# Redesigning a nanobody against a BrnT family toxin

Target, a BrnT family toxin from Alphaproteobacteria: MDDRWTWDPIKAERNLAKHRVSFELAALVFQDPMQLTFDDPERSEMRFRTLGSVGGAVLVVAHTCPTETEPGRIISARRATPRERRMYHEKP

Binder, the starting nanobody: QVQLQESGGGLVQPGGSLRLSCAASGSTSRINRMGWYRQPPGKQREWVATINSRGFAFYADSVKGRFAISRDNAKNTVYLQMNDLKPEDTAVYYCNAIAGGLMSWGQGTQVTVSS

The two are predicted to dock like this:
């Protein structure tokens, strides 16, 4: 169990209703050795988007990053668009 | 835990070039991405460039076409080649990494672009 992730339970319920992705499922993205992480520079808080495969679906998770002293936060999660799936599978 | 050490900063004239290096040591078995942020004098820290685990590189608009990030996985080192430097590029440049699921920062290296 990865205890380095936390989230707002109200946001998790809204995300599940809107996107049909639970944050418990989203956290599994970080176990994907092929995960692909992007910086999200539009915010003062350091945020990231990570693409990863869970149960045959590619998900996109918006999150902060854990440090030694602070857990990471899951902010939103959804299924990848076709463009994002191509990027997940694309060679550099 | 990963430790990050930057090098290559210095004083350069406008139009000049510098190459920054960031060497990762310690628990380096899985580096998800490495990147550079910078903090100009009196301003907030801002993103510069990132290279992820697949070698995809991304750049802030202000540096695109002038800066190139690259990675040597065997050495756990990332490089930032900075060309056509401008006074606006003056900043402390920080290496930043996500490794083993944890974010780490270097101590920073000063880049000064001045006539």
């Amino acid at each position: 169990m990865d205890d380095r992730w936390t989230w707002d339970p109200i946001k998790a319920e809204r995300n599940l209703a809107k996107h049909r992705v639970s944050f418990e499922l989203a956290a599994l993205v970080f176990q994907d050795p092929m995960q692909l992480t992007f910086d999200d520079p539009e915010r003062s808080e350091m945020r990231f988007r990570t693409l990863g495969s869970v149960g045959g679906a590619v998900l996109v998770v918006a999150h902060t990053c854990p440090t030694e002293t602070e857990p990471g936060r899951i902010i939103s999660a959804r299924r990848a668009t076709p463009r994002e799936r191509r990027m997940y599978h694309e060679k550099p | 835990q990963v430790q990050l050490q930057e090098s290559g900063g210095g004083l350069v004239q406008p139009g000049g070039s510098l190459r920054l290096s960031c060497a990762a040591s310690g628990s380096t078995s899985r580096i998800n991405r490495m990147g550079w942020y910078r903090q100009p004098p009196g301003k907030q820290r801002e993103w510069v460039a990132t290279i992820n685990s697949r070698g995809f590189a991304f750049y802030a608009d202000s540096v695109k076409g002038r800066f190139a990030i690259s990675r040597d996985n065997a050495k756990n080192t990332v490089y930032l080649q900075m060309n056509d430097l401008k006074p606006e590029d003056t900043a402390v440049y920080y290496c930043n990494a996500i490794a083993g699921g944890l974010m780490s920062w270097g101590q920073g290296t000063q880049v000064t672009v001045s006539s």

Residues are numbered sequentially along each chain, so the nanobody numbers do not follow an antibody scheme. BrnT proteins are the toxin halves of bacterial toxin-antitoxin pairs. All the structures and binding outcomes described here were computed; none was measured in a laboratory.

## The site

The target offers a strand running through Leu36, Thr37, Phe38 and Asp39, with Phe48 on a neighboring strand. Around it lie loops containing Arg4, Met46, Cys65, Pro66 and Thr67, and a far edge made of Met87, Tyr88, Glu90, Lys91 and Pro92. It is a largely greasy surface with a few charges, and Asp39 is the most central of them.

In the starting model, the nanobody's Arg33 (CDR1) formed a salt bridge with Asp39, and Thr50 (CDR2) hydrogen-bonded to the same residue. Phe56 (CDR2) covered the far edge, while Ile98, Leu102 and Met103 (CDR3) lay over Phe48, Cys65 and Pro66.

## Asp39 and the greasy surface on either side

The first step combined R33M, F56D and L102R, and predicted binding was far weaker, so the starting design remained the running best. Arg33 had paired with Asp39, Phe56 had packed against Leu36, Met87 and Pro92, and Leu102 had touched Arg4, Pro66 and Thr67. The new model was too uncertain to show what replaced those contacts. One likely problem is that F56D put a charge where a greasy ring had been.

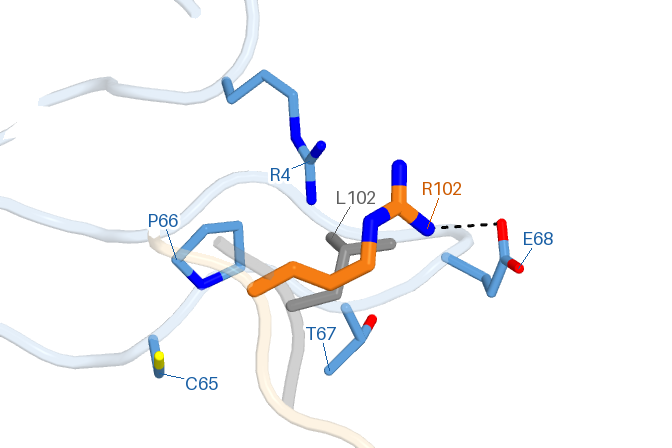
L102R in close-up, with the old leucine in gray, the new arginine in orange and the target's Arg4, Cys65, Pro66, Thr67 and Glu68 in blue. Each close-up shows one of several predicted models, with close polar atoms joined by dashes; some don't hold up in repeat predictions, and the text doesn't count them.

The next step brought together F56I, I98S and G101S. Computed binding went down sharply, and nothing was carried forward. Ile98 had packed on the target's Phe48 and Cys65, while Gly101 had only grazed Cys65 and Pro66. Again the modelled arrangement could not be trusted in detail. Serine is small and polar, so I98S probably gave up greasy contact.

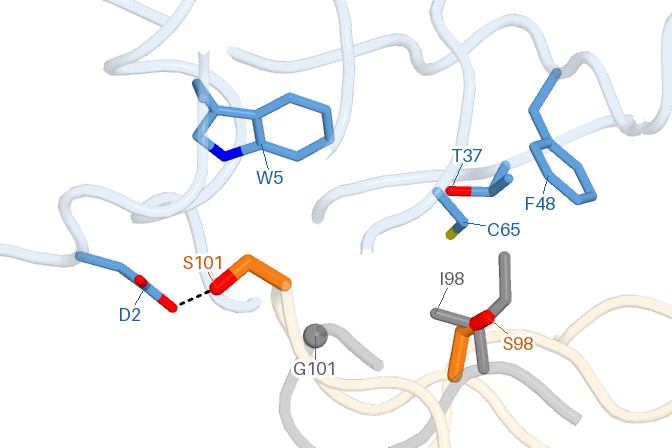
G101S and I98S in close-up, with the target's Asp2, Trp5, Thr37, Phe48 and Cys65.

N32L, G55E and G101N came next, and predicted binding was about the same, so the running best stayed in place. In CDR1, Asn32 had hydrogen-bonded to the target's Gln35; Leu32 packed on it instead. Glu55 found no lasting partner, whereas Asn101 gained a hydrogen bond to the backbone of Phe30. These gains and losses may simply have offset one another.

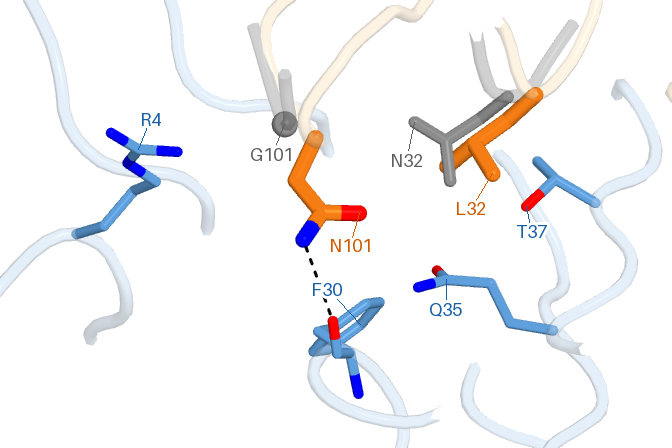
G101N and N32L in close-up, with the target's Arg4, Phe30, Gln35 and Thr37.

Another step joined R33G, T50F and N52Y, and computed binding was far weaker, leaving the running best unchanged. The substitutions removed the arginine that paired with Asp39 and put large rings at two CDR2 positions, where Thr50 had bonded to Asp39 and Asn52 had packed on Leu36. No reliable set of new contacts emerged. Phenylalanine may have been too big for position 50.

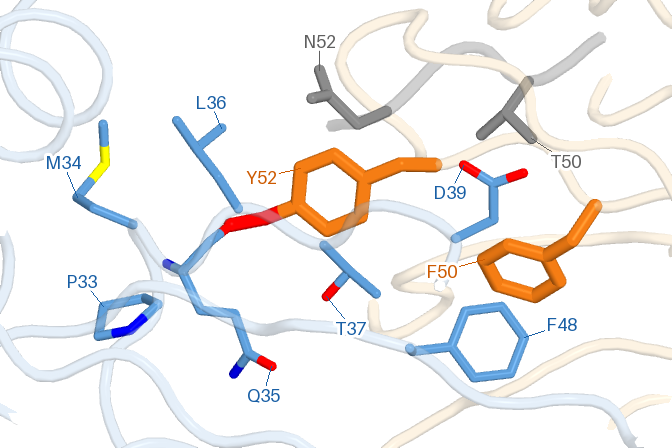
N52Y and T50F in close-up, with the target's Pro33, Met34, Gln35, Leu36, Thr37, Asp39 and Phe48.

## The CDR2 loop along Leu36 and Pro92

R30K, N52Y and S53F were then tried together. Predicted binding was weaker, and the running best held. Tyr52 actually gained contacts, packing on Leu36, Thr37, Phe38 and Pro92 and hydrogen-bonding to the backbone of Thr37. Elsewhere, Phe53 lost the hydrogen bond that Ser53 had made to the backbone of Gln35, Asn32 lost its bond to Gln35, and Lys30 had no stable contact. The larger side chains may have gained surface at the expense of neighboring polar contacts.

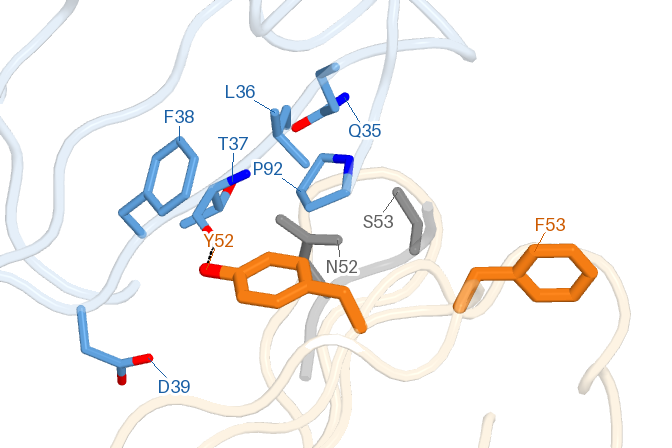
N52Y and S53F in close-up, with the target's Gln35, Leu36, Thr37, Phe38, Asp39 and Pro92.

The following step paired F56W with N96W, and computed binding went down; neither was kept. The whole binder shifted in the model. Trp96, in CDR3, packed on Met46, but Trp56 lost the broad contact that Phe56 had made with Leu36, Met87, Glu90, Lys91 and Pro92. Tryptophan was perhaps too bulky for that edge.

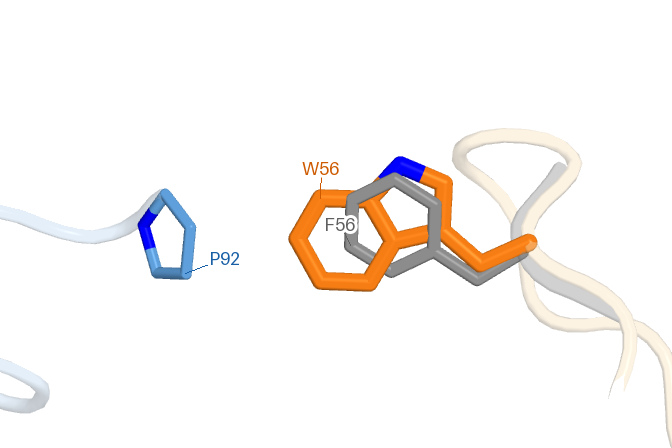
F56W in close-up beside the target's Pro92, with the old binder laid onto the new pose.

Position 56 changed again in F56Y, combined with G101S and M103L. Predicted binding was stronger, and all three substitutions entered the running best. Tyr56 still packed on Leu36, Met87 and Pro92, and it added hydrogen bonds to the backbone of Met87 and Glu90. Ser101 now packed on Pro66. Leu103 touched less of the target than Met103 had, keeping Met46 and its backbone pairing with Pro66. A plausible gain was tyrosine's mix of aromatic ring and polar hydroxyl, though the other two changes could have contributed.

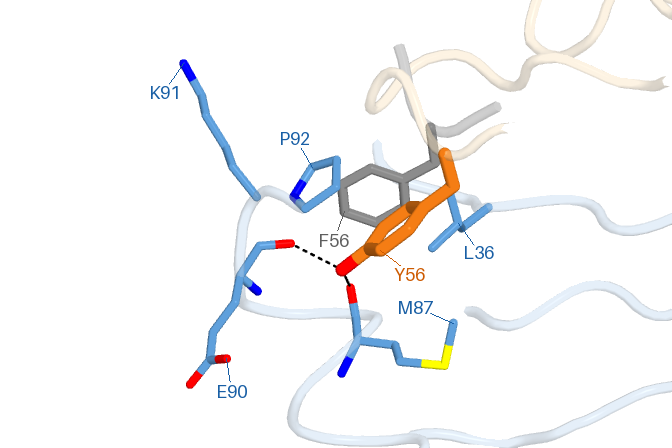
F56Y in close-up, with the target's Leu36, Met87, Glu90, Lys91 and Pro92.

## CDR3 over Met46 and Phe48, and its CDR2 neighbors

N32Q was combined with L103Q, and computed binding was weaker, so the running best was kept. Gln32 held the hydrogen bond to the target's Gln35 and packed on it as well. Gln103 kept the backbone pairing with Pro66 but exchanged contact with Met46 for contact with Phe48 and Cys65. A polar side chain is probably a poor match for that greasy patch.

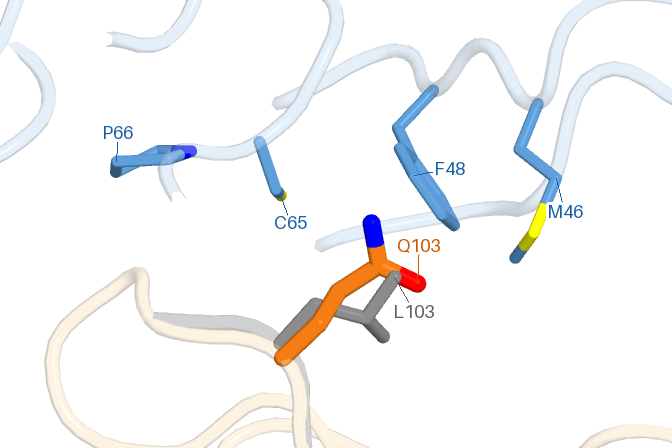
L103Q in close-up, with the target's Met46, Phe48, Cys65 and Pro66.

Next came R33K, Y56F and L103F together. Predicted binding went down, and none was carried forward. Lys33 preserved the salt bridge with Asp39 but no longer packed on Thr37 and Phe48. Phe103 reached Met46, Phe48 and Cys65, yet the backbone pairing with Pro66 was gone. Phe56 lacked the hydroxyl of Tyr56, which fits the loss of the hydrogen bonds to Met87 and Glu90.

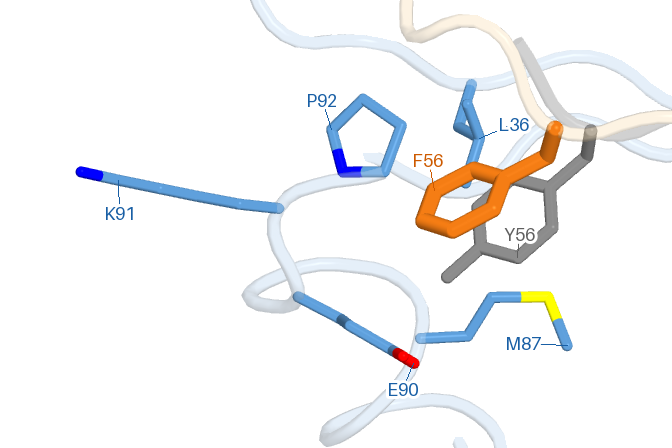
Y56F in close-up, with the target's Leu36, Met87, Glu90, Lys91 and Pro92.

The step after that tested R54I with I98M, and computed binding was weaker; the running best did not change. In CDR2, Arg54 had hydrogen-bonded to the backbone of Met34, Met87 and Tyr88 while packing on Leu36. Ile54 packed on Leu36 and Pro92 but, being nonpolar, could not replace those bonds, which may explain the drop. Met98 kept Phe48 and Cys65 and added Thr37.

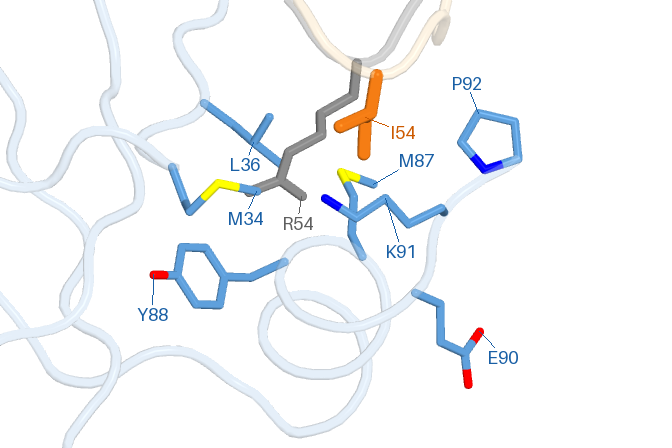
R54I in close-up, with the target's Met34, Leu36, Met87, Tyr88, Glu90, Lys91 and Pro92.

## Residues 54 and 102, and the strand between them

R54Y and L102Y were introduced together, predicted binding was stronger, and both joined the running best. Tyr54 kept hydrogen bonds to the backbone of Met34 and Tyr88 and packed on Met34, Leu36 and Tyr88. On the other side, Leu102 had packed only on Thr67, whereas Tyr102 covered Arg4, Pro66 and Thr67. The two tyrosines probably helped by offering broad aromatic faces with some polarity, but the pair cannot be separated.

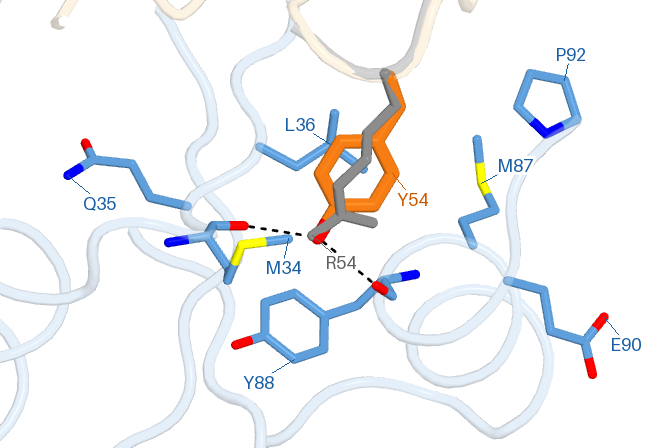
R54Y in close-up, with the target's Met34, Gln35, Leu36, Met87, Tyr88, Glu90 and Pro92.

The strand was tested next with T50Y plus N52M. Computed binding was far weaker, and the running best stood. Thr50 had bonded to Asp39 and Asn52 had packed on Leu36, but the new model gave no dependable view of either replacement. As with phenylalanine earlier, a large ring at position 50 may have been too big.

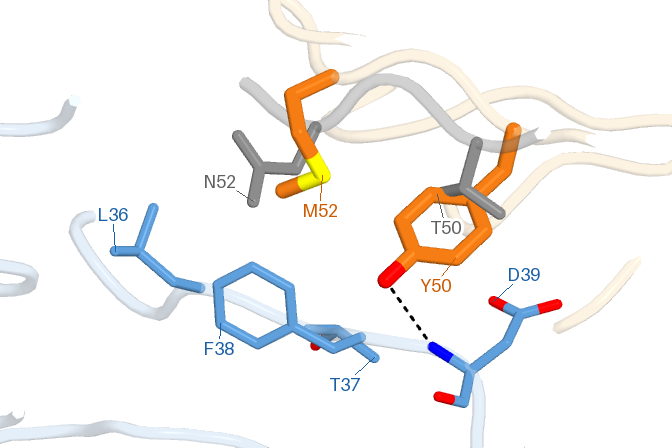
T50Y and N52M in close-up, with the target's Leu36, Thr37, Phe38 and Asp39.

R33Y, F58L and G100L followed, and predicted binding was nearly unchanged, so the running best was retained. Tyr33 replaced the salt bridge to Asp39 with a hydrogen bond and still packed on Phe48. Leu58 packed on Phe38 as Phe58 had, and residue 100 kept its backbone hydrogen bond to Arg4. With most contacts preserved in kind, a small effect is unsurprising.

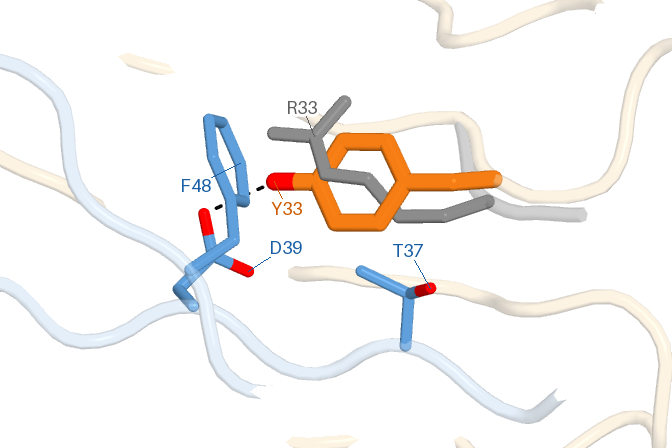
R33Y in close-up, with the target's Thr37, Asp39 and Phe48.

Then Y56F was paired with Y102W, and computed binding fell far below the running best, which stayed as it was. Trp102 kept Arg4, Pro66 and Thr67 and even added Glu68, but the backbone bond from Gly100 to Arg4 disappeared. Phe56 kept Leu36 and Met87 while losing Pro92 and the hydrogen bond to the backbone of Glu90. The missing hydroxyl at 56 may be part of the reason; the contacts alone do not account for so large a drop.

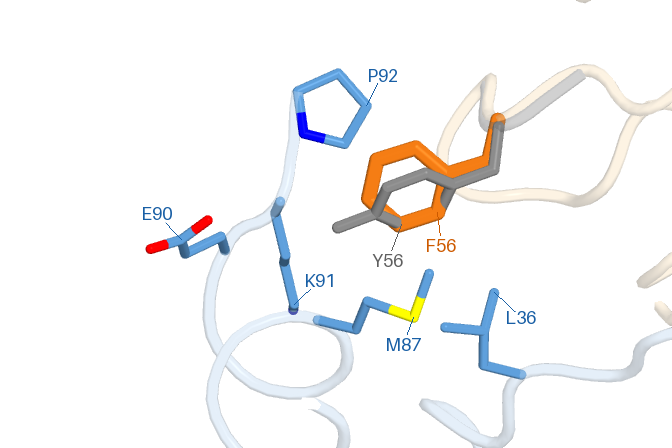
Y56F in close-up, with the target's Leu36, Met87, Glu90, Lys91 and Pro92.

Y54F, F58D and Y102L made up another step. Predicted binding was far weaker, and nothing was carried forward. Phe54 still packed on Met34 and Leu36 but lost both backbone hydrogen bonds. Leu102 shrank back to Thr67 alone, and Asp58 had no lasting contact where Phe58 had packed on Phe38. Placing a charge against that greasy residue was probably costly.

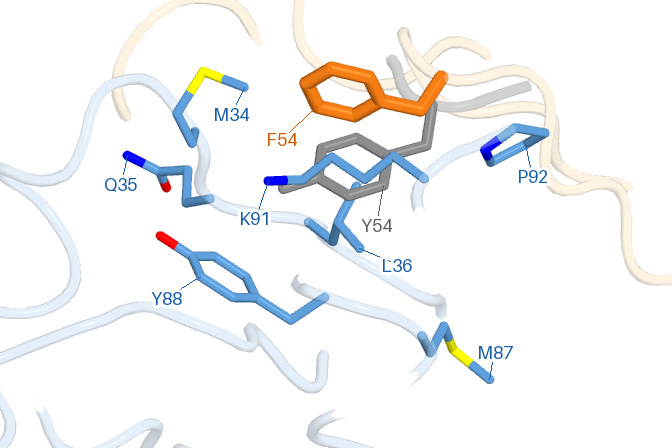
Y54F in close-up, with the target's Met34, Gln35, Leu36, Met87, Tyr88, Lys91 and Pro92.

N32T, M34T and T50A were then combined. Computed binding went up, and all three were adopted. Thr32 packed on Gln35 in place of the old hydrogen bond, and residue 34 had no stable target contact before or after. Ala50 gave up the hydrogen bond to Asp39, but Arg33 now packed on Thr37 and Asp39, and Trp47, a framework residue, hydrogen-bonded to Asp39. The smaller alanine may have left more room for these neighbors.

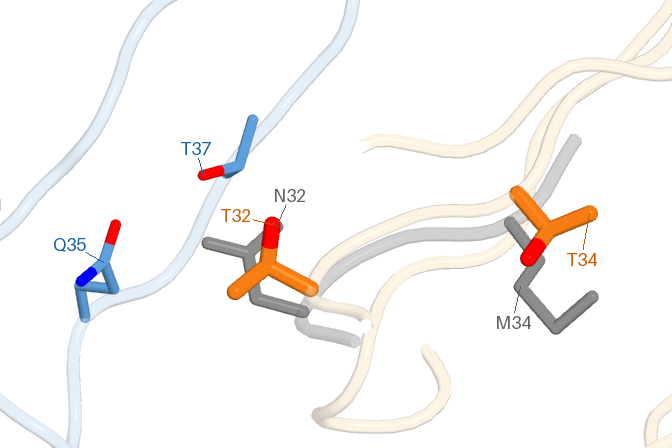
N32T and M34T in close-up, with the target's Gln35 and Thr37.

That step gave the best design overall, with predicted binding far stronger than at the start: QVQLQESGGGLVQPGGSLRLSCAASGSTSRITRTGWYRQPPGKQREWVAAINSYGYAFYADSVKGRFAISRDNAKNTVYLQMNDLKPEDTAVYYCNAIAGSYLSWGQGTQVTVSS

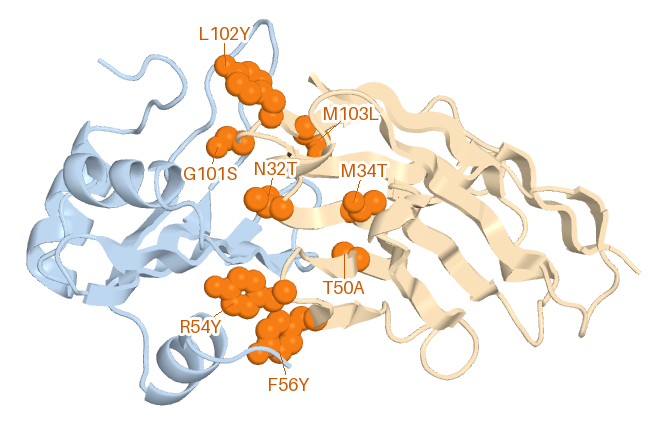
The whole final complex, with the target in pale blue, the binder in pale orange and the side chains that differ from the start as orange spheres.

## What this target wants from a binder

Every step changed at least two residues, so these lessons describe what the predictions favor, not the proven effect of any single substitution.

At Asp39, they favor an arginine at position 33, which forms a salt bridge in the final model. Tyrosine was tolerated there, but lysine, methionine and glycine all appeared in weaker combinations. Beside it, position 50 seems to want a small side chain: alanine came with a gain, phenylalanine and tyrosine with large losses. Replacing Asn52 with tyrosine or methionine never accompanied an improvement.

Along Leu36 and the far edge, tyrosine is favored at 54 and 56. Both positions suit a ring with some polarity, and phenylalanine did worse in each combination that replaced either tyrosine. Position 58 needs a greasy side chain against Phe38; leucine was acceptable in its combination, while aspartate came with a large loss.

In CDR3, tyrosine at 102 suits Arg4, Pro66 and Thr67 better than the leucine, arginine or tryptophan tried, again judging from combinations. Isoleucine at 98 and leucine at 103 fit the greasy patch around Met46, Phe48 and Cys65, and no replacement of either improved the prediction. Serine at 101 is less certain, since it appeared in both a losing and a winning combination. One loose end is Arg30, which sits near the target's Arg4 in the final model, where like charges may repel.

The things to avoid are charges on the greasy surface, bulk at position 50, and extra contacts bought by giving up well-placed hydrogen bonds.